# Helix and tail contacts on a GCN5 family acetyltransferase

The binder covers a helix face and an adjoining cleft, lined by strands and loops, on a GCN5 family acetyltransferase from Cyanophyceae. This 63-residue minibinder rests its own helix against that face and extends its C-terminal tail along the cleft. All structures and binding outcomes here are computed rather than measured.

Target sequence: MQLRQANIDDIDFILSQERRDEYATFITLWSRDEHNKNITNPDKRYFIIENESGQPSGYVILSGLQSLNRSIELTRIVVTKPGSGYGKRVLPILIKMIFDEYKAHRLWLDVFEHNQRARYVYQTCGFKEEGVLREAVKQGDNYSSLVIMSILESEYYTANT

Starting binder: MLEPIEQHRDADGLITFYLLAAPDLADQRVLVRFADGSEREMTMDEYVDFADARGVPTLFRAR

Structure prediction before any mutation:
């Protein structure tokens, strides 16, 4: 399993995965125009998760690469390959890259409160829950809360030798 | 009294997941109810692996 930097030709794959009905309660969709802008934005970086055969198995979007606060957001992560275990495997690779290569002070994300599986996986990778944005997202006739999670630079390097 | 946290439907019918809450996420467990009425208790690790094996995506961000 590897992370490859995405290019504009990968946006069709990303759109096809985001628009699957089973994902509807977990992500907010971006238009093709928004993805086209974001993939060329120097503050953002797109990656494709590839299996051992080089086949697309998910994608990642980072934001805040130019942040003066050295605060990088894991804006989107979608693992699309069933039975792969990539959800648990990709995060350590991303975390290492973000702290070692991008020199982040803080890596953070928000996640729907009802996504207990993702919250657990993030916690096992060292993310700490730091707060709840109560009913911050309207989804149809309902409102959903977001949990904010983060890893600090000192926590990452204390845990790694 | 438990409310479902997740449901899936496959060829064998509806599978329902109930959270057995604990103060720490790592100590939480999940009760799975299968279509035939049988039940299985899972750790959070088992729940993640079970959903992954069935093709249900695990990692998403809200935005």
């Amino acid at each position: 399993m590897q992370l490859r930097q995405a290019n504009i030709d990968d946006i069709d794959f990303i759109l096809s995965q985001e628009r699957r009905d089973e994902y509807a309660t977990f992500i907010t969709l971006w238009s093709r125009d928004e993805h086209n802008k974001n993939i060329t934005n120097p503050d953002k970086r797109y990656f494709i998760i590839e299996n051992e055969s080089g086949q697309p198995s998910g994608y990642v979007i980072l934001s805040g690469l130019q942040s003066l606060n050295r605060s990088i957001e894991l804006t989107r992560i979608v693992v699309t390959k069933p039975g792969s275990g990539y959800g648990k495997r990709v995060l350590p690779i991303l975390i290492k890259m973000i702290f070692d290569e991008y020199k982040a002070h803080r890596l953070w994300l928000d996640v729907f409160e009802h996504n207990q599986r993702a919250r657990y996986v993030y916690q096992t990778c060292g993310f700490k829950e730091e707060g709840v944005l109560r009913e911050a997202v309207k989804q149809g006739d309902n409102y959903s809360s977001l949990v904010i999670m983060s890893i600090l630079e000192s926590e990452y390097y204390t845990a790694n030798t | 009294m438990l409310e479902p946290i997740e449901q899936h439907r496959d060829a064998d019918g509806l599978i329902t997941f109930y959270l057995l809450a604990a103060p720490d996420l790592a100590d939480q467990r999940v009760l799975v109810r299968f279509a035939d009425g049988s039940e299985r208790e899972m750790t959070m690790d088992e729940y993640v692996d079970f959903a992954d094996a069935r093709g249900v995506p695990t990692l998403f961000r809200a935005r």

Each round replaces binder residues in the parent, the best design so far.

## The helix face and the cleft

Round 1 makes L25M, where the loop leucine packs against target Arg119 and Gln123. Against the parent, the replacement is predicted to leave binding about unchanged, and it is not kept. Methionine holds both contacts and adds target Tyr120, suggesting that either hydrophobic side chain serves.

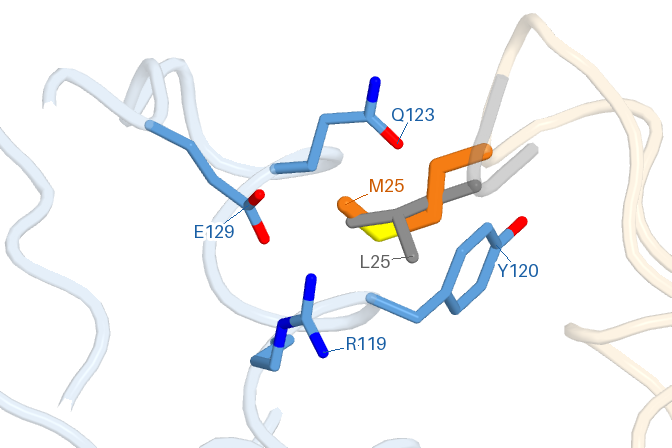
L25M, with the old side chain gray, the new one orange, and target Arg119, Tyr120 and Gln123 blue. Throughout, dashed lines are the polar contacts of just the one model drawn; only those that persist from model to model count as bonds in the text.

Round 2 pairs D52E with R63K. Binder Asp52 hydrogen-bonds to the backbone of target Gly83, Ser84 and Gly85, while binder Arg63 forms a salt bridge with target Asp110. Carrying both replacements, the binder forms a predicted interaction that roughly matches the parent's, so the parent stays. Glutamate loses the loop bonds, while lysine pairs with target Glu73 and Asp110, so loss and gain may cancel.

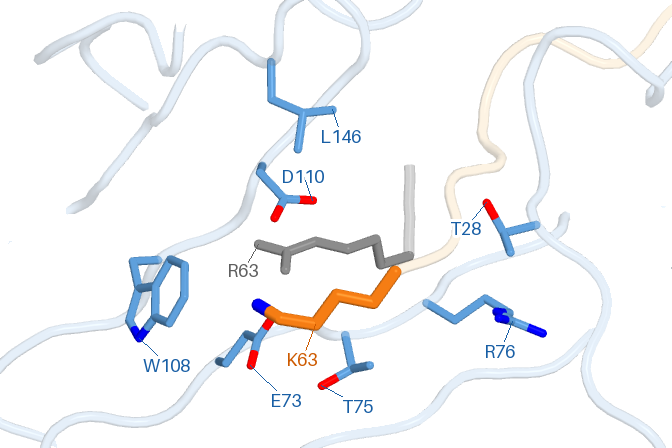
R63K beside target Glu73, Thr75 and Asp110.

Round 3 combines E6Y, A51E and F60Y. Binder Glu6 and Ala51 meet target Arg117, and binder Phe60 lies against target Tyr23, Phe26 and Ile27. The modelled association is disfavored relative to the parent, which stays. Binder Tyr6 trades a salt bridge for contact with target Phe26, Glu51 only packs against the arginine, and Tyr60 loses the aromatic contacts. Either loss could contribute.

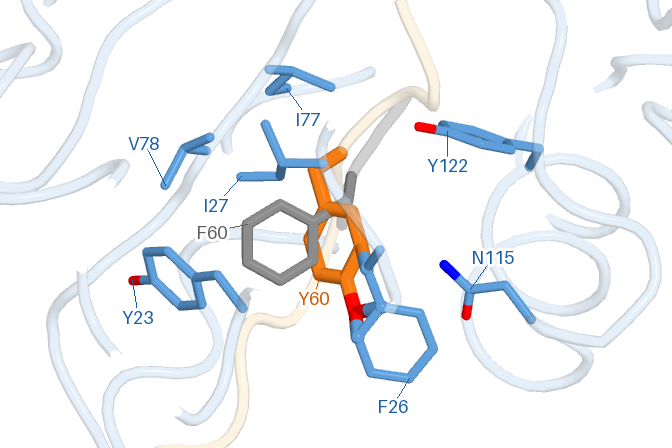
F60Y with target Tyr23, Phe26, Ile77 and Tyr122.

Round 4 tries E6L, D45E and L59F. Binder Glu6 pairs with target Arg117, Asp45 bonds to target Tyr120, and Leu59 sits among target Ile77, Leu91 and Val121. With these replacements introduced, binding is expected to stay about the same, and none is kept. The new leucine and phenylalanine both reach target Phe26. The glutamate gains a salt bridge to target Lys88, perhaps offsetting the one lost.

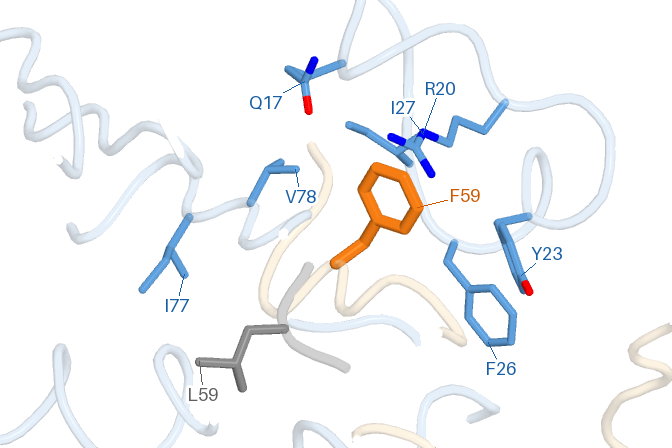
L59F near target Tyr23, Phe26, Ile27 and Val78.

## The middle of the tail

Round 5 makes T58L and R61Y. Binder Thr58 only grazes target Arg117, while Arg61 forms salt bridges with target Glu73 and Asp110. In this model, the pair appears to leave the binder better at binding the target, and this design becomes the parent. Leucine packs against target Gly87, Arg117 and Ala118, and tyrosine against target Ile27, Arg76 and Phe112. The added packing plausibly outweighs the lost charge pairs, though neither replacement is tested alone.

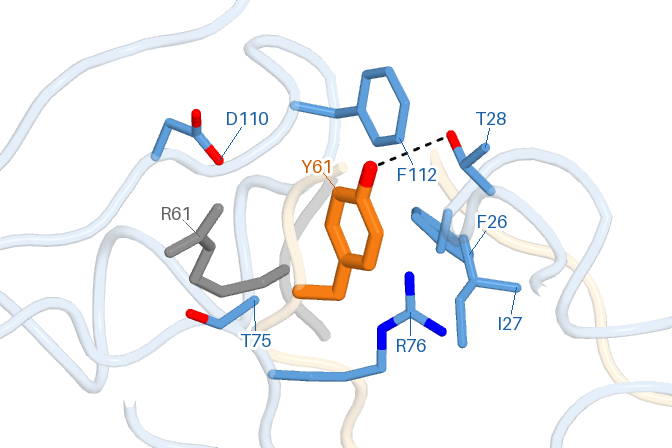
R61Y among target Ile27, Arg76, Asp110 and Phe112.

Round 6 combines Y18F, L59Q and A62E. Binder Tyr18 has no lasting target contact and Ala62 very little. Leu59 now lies against target Tyr23, Phe26 and Val78, its backbone bonded to target Asn115. Against the parent, the set is predicted to give a better binder, and all three carry forward. The new residues touch little, but binder Leu58 takes over the Asn115 bond and gains target Val121. The benefit may come from reseating the tail.

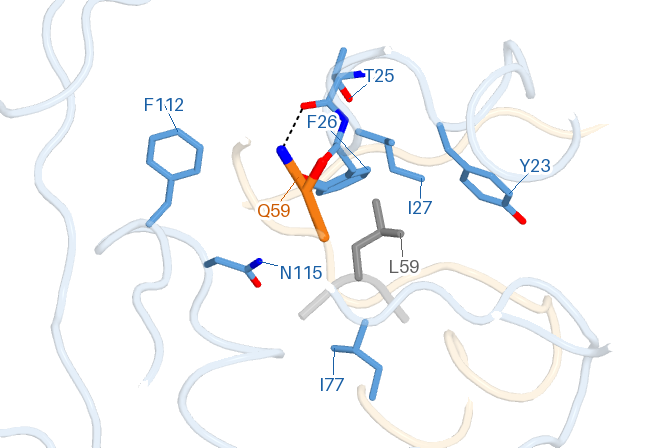
L59Q near target Phe26, Ile27, Phe112 and Asn115.

Round 7 tries R9W, P57I and E62Y. Binder Pro57 packs against target Tyr23 and Ile27, while Arg9 brushes target Glu22 and Glu62 brushes target Thr28 and Leu29. Carrying these, the binder forms a predicted interaction far weaker than the parent's, and they are dropped. The pose shifts: tyrosine reaches target Asp110, tryptophan finds no steady partner, and isoleucine loses the proline's packing. The rigid ring may have helped orient the tail.

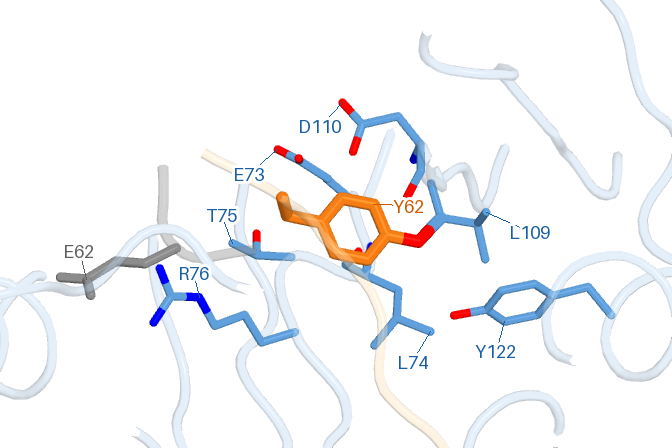
E62Y near target Thr75, Arg76 and Asp110, with the old binder laid onto the new pose.

Round 8 makes Q59L alone, where glutamine skims target Phe26, Ile27, Phe112 and Asn115. The computed association is strongly disfavored relative to the parent, so glutamine stays. Leucine regains its packing and its backbone bond to target Asn115, which binder Leu58 loses. This reversal isolates position 59 and suggests that a hydrophobic side chain here pulls the tail into a less favorable arrangement.

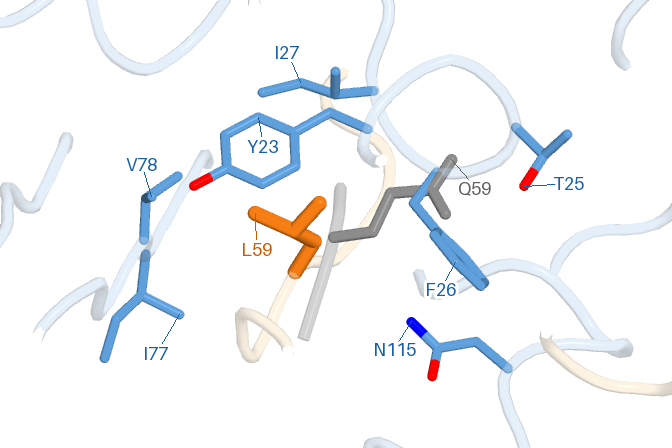
Q59L with target Tyr23, Phe26, Val78 and Asn115.

## The glycine-rich loop and the cleft walls

Round 9 combines L25F, D52Q and A53F. Binder Leu25 rests on the target helix, Asp52 bonds to the target's Gly83 to Gly85 loop, and Ala53 grazes that loop. If these are introduced, binding is expected to weaken greatly, so the parent stays. Binder Phe25 keeps the same partners, Phe53 has none that last, and Gln52 merely packs against target Gly85. Lost loop bonds and a loosened binder Leu58 may share responsibility.

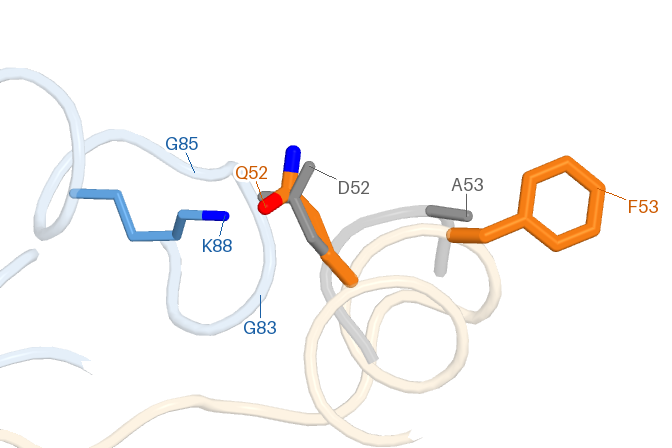
D52Q and A53F by target Gly83, Gly85 and Lys88, with the old binder laid onto the new pose.

Round 10 makes Q59I and R63Y, replacing the lightly engaged glutamine and the arginine paired with target Asp110. In this model, they appear to leave the binder far worse at binding, and both are dropped. Tyrosine exchanges the salt bridge for packing against target Val137. Isoleucine takes the target Asn115 bond from binder Leu58, probably repeating the effect of round 8.

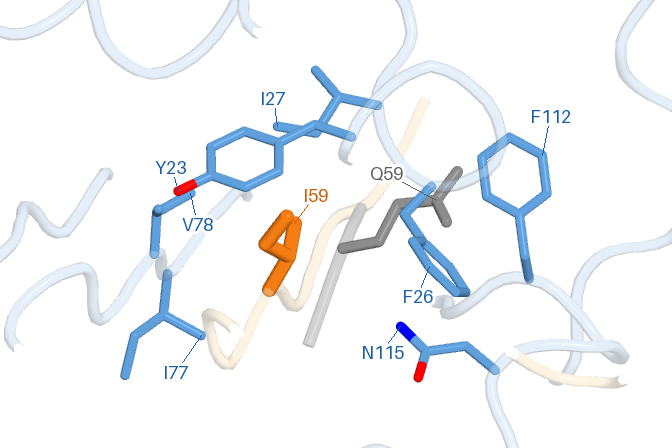
Q59I beside target Tyr23, Phe26, Ile27 and Asn115.

Round 11 tries L58N, Q59L and E62A. Binder Leu58 nestles among target Tyr86, Arg117, Ala118, Val121 and Tyr122, whereas the other two touch little. Against the parent, the set is predicted to give a poorer binder and is not kept. Asparagine hydrogen-bonds to target Arg117 but gives up the packing, a likely cost at this largely nonpolar patch. The new leucine and alanine make only glancing contact.

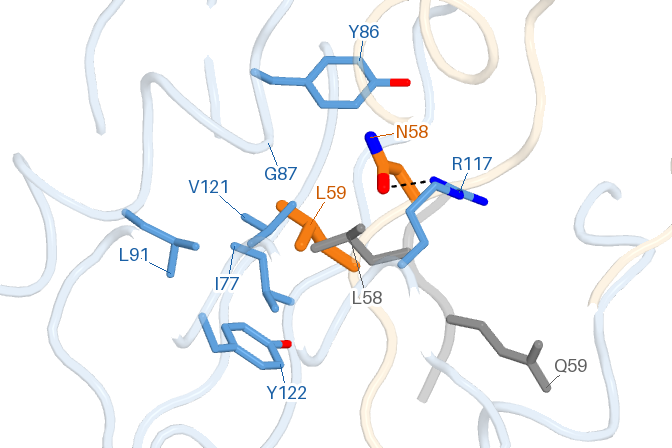
Q59L and L58N near target Arg117, Val121 and Tyr122, with the old binder laid onto the new pose.

Round 12 makes F60V, where phenylalanine only brushes target Phe26. Carrying valine, the binder forms a far weaker modelled interaction than the parent, which stays. Valine packs against target Leu74, Thr75, Arg76, Leu109 and Tyr122, yet binder Pro57 loses target Ile27 and Leu58 loses target Asn115. The new packing seems to come at the expense of the neighboring residues.

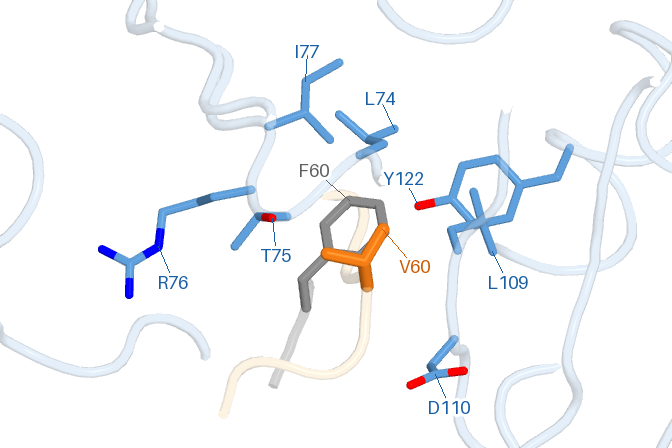
F60V among target Leu74, Thr75, Leu109 and Tyr122.

Round 13 combines D45G, A53M and Q59F. Binder Asp45 hydrogen-bonds to target Tyr120, while the other two make marginal contact. The predicted association is strongly disfavored relative to the parent, and the set is dropped. Glycine loses the bond, methionine finds no steady partner, and phenylalanine settles against target Tyr23 and Phe26. Binder Leu58 again loses target Asn115, which probably contributes.

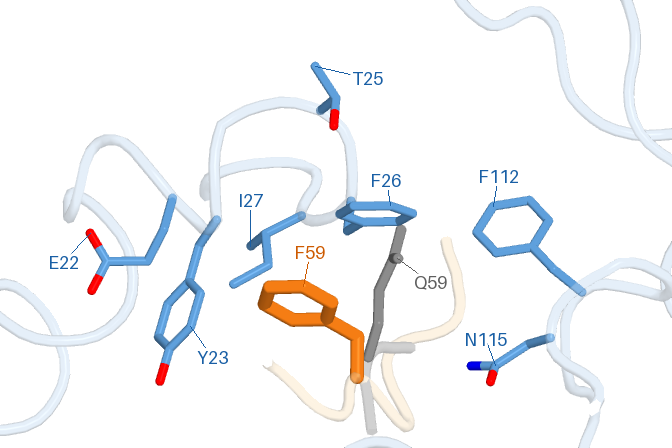
Q59F with target Tyr23, Phe26 and Asn115.

## The helix end and the N-terminal edge

Round 14 pairs D52Y with G55E. Binder Asp52 holds the target's glycine-rich loop, and the Gly55 backbone bonds to target Tyr23. If both are introduced, binding is predicted to weaken sharply, so neither is kept. Tyrosine touches target Gly87 but loses the loop bonds. Glutamate pairs with target Arg20 yet lies close to target Glu22, so bulk and charge repulsion may both matter.

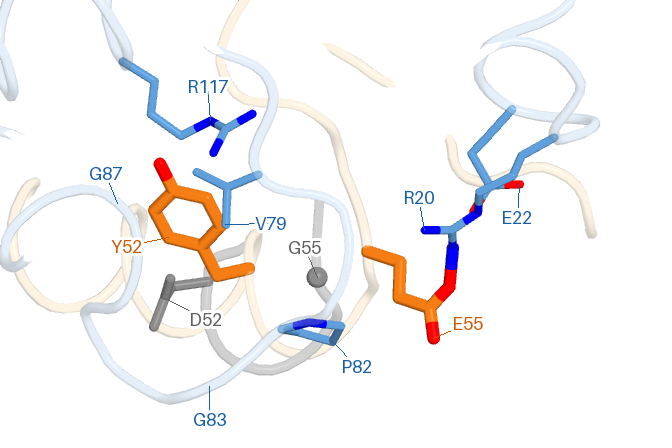
D52Y and G55E near target Arg20, Glu22, Gly83 and Gly87.

Round 15 makes R54W, where the arginine's backbone bonds to target Tyr23. In this model, tryptophan appears to leave the binder much worse at binding, and the parent stays. It only grazes target Pro82, and the bond to Tyr23 disappears, as does that from binder Leu58 to target Asn115. The large ring may disturb the turn from helix into tail.

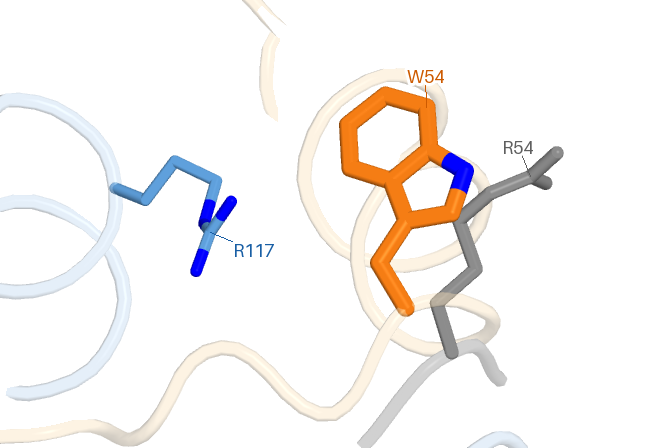
R54W with target Arg117.

Round 16 makes P4V at a loop position without lasting target contact. Against the parent, it is predicted to give a better binder and is carried forward. Valine has no steady contact either, though binder Tyr61 gains target Ile27 and Arg63 gains target Leu146. The local contacts do not explain the gain.

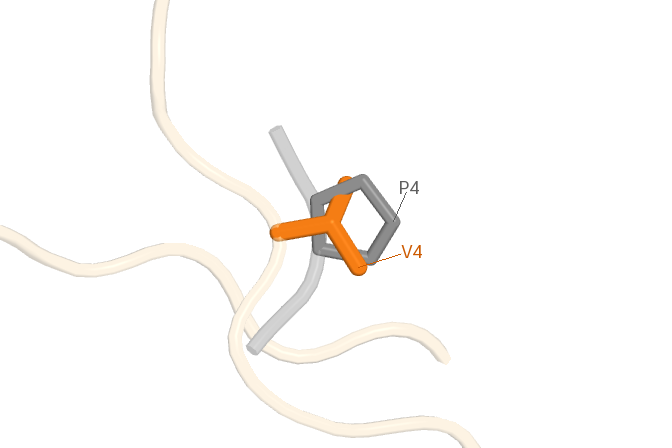
P4V, with no target residue close enough to draw.

Round 17 combines I5R, D52N and A53F. Binder Ile5 packs against target Gln116, Asp52 bonds to target Gly83 and Gly85, and Ala53 skims the same loop. Carrying these, the binder forms a far weaker predicted interaction than the parent, which stays. Arginine moves to target His114, asparagine loses the Gly85 bond, and phenylalanine adds little. Binder Met44 also loses target Gln116, so several losses probably add up.

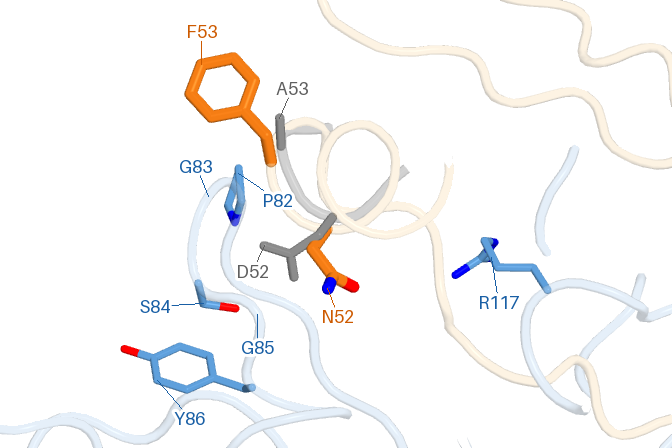
D52N and A53F beside target Pro82, Gly83, Ser84 and Gly85.

## The whole interface

The best design comes from round 16 and carries P4V, Y18F, T58L, L59Q, R61Y and A62E. It is predicted to bind far better than the start, with a confidently modelled interface.

Final binder: MLEVIEQHRDADGLITFFLLAAPDLADQRVLVRFADGSEREMTMDEYVDFADARGVPLQFYER

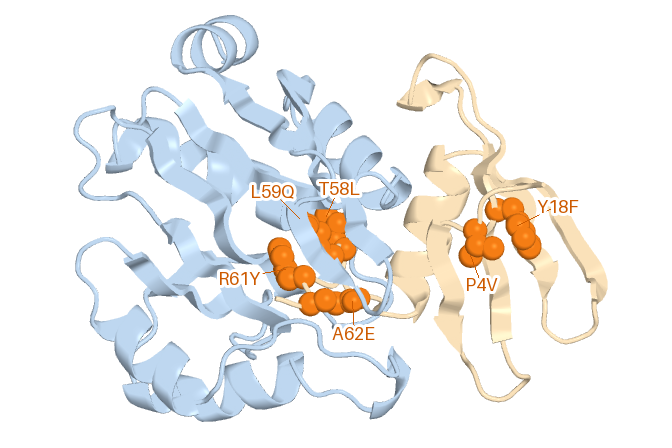
The final complex, with the target pale blue, the binder pale orange, and side chains that differ from the start as orange spheres.

On the helix face, the predictions favor hydrophobic binder residues at 5, 19, 25, 44 and 48, covering target Gln116 to Gln123. Acidic residues flank them: Glu6 pairs with target Arg117, Asp45 bonds to target Tyr120, and Asp52 meets the glycine-rich loop. Only the variant with glutamate holds level when position 52 changes, although no replacement there is tested alone.

In the cleft, they favor binder Pro57 against target Tyr23 and Ile27, and Leu58 against target Ala118, Val121 and Tyr122, its backbone bonded to target Asn115. Polar Gln59 follows, bonding in the final model to target Tyr122 and the Asp110 backbone. Aromatic residues at 60 and 61 cover target Ile27, and a positive charge at 63 pairs with target Asp110.

The predictions argue against a hydrophobic residue at 59 once Leu58 is present, valine at 60 and tryptophan at 54. Extra local packing repeatedly fails to help when the Leu58 backbone loses its hold on the target.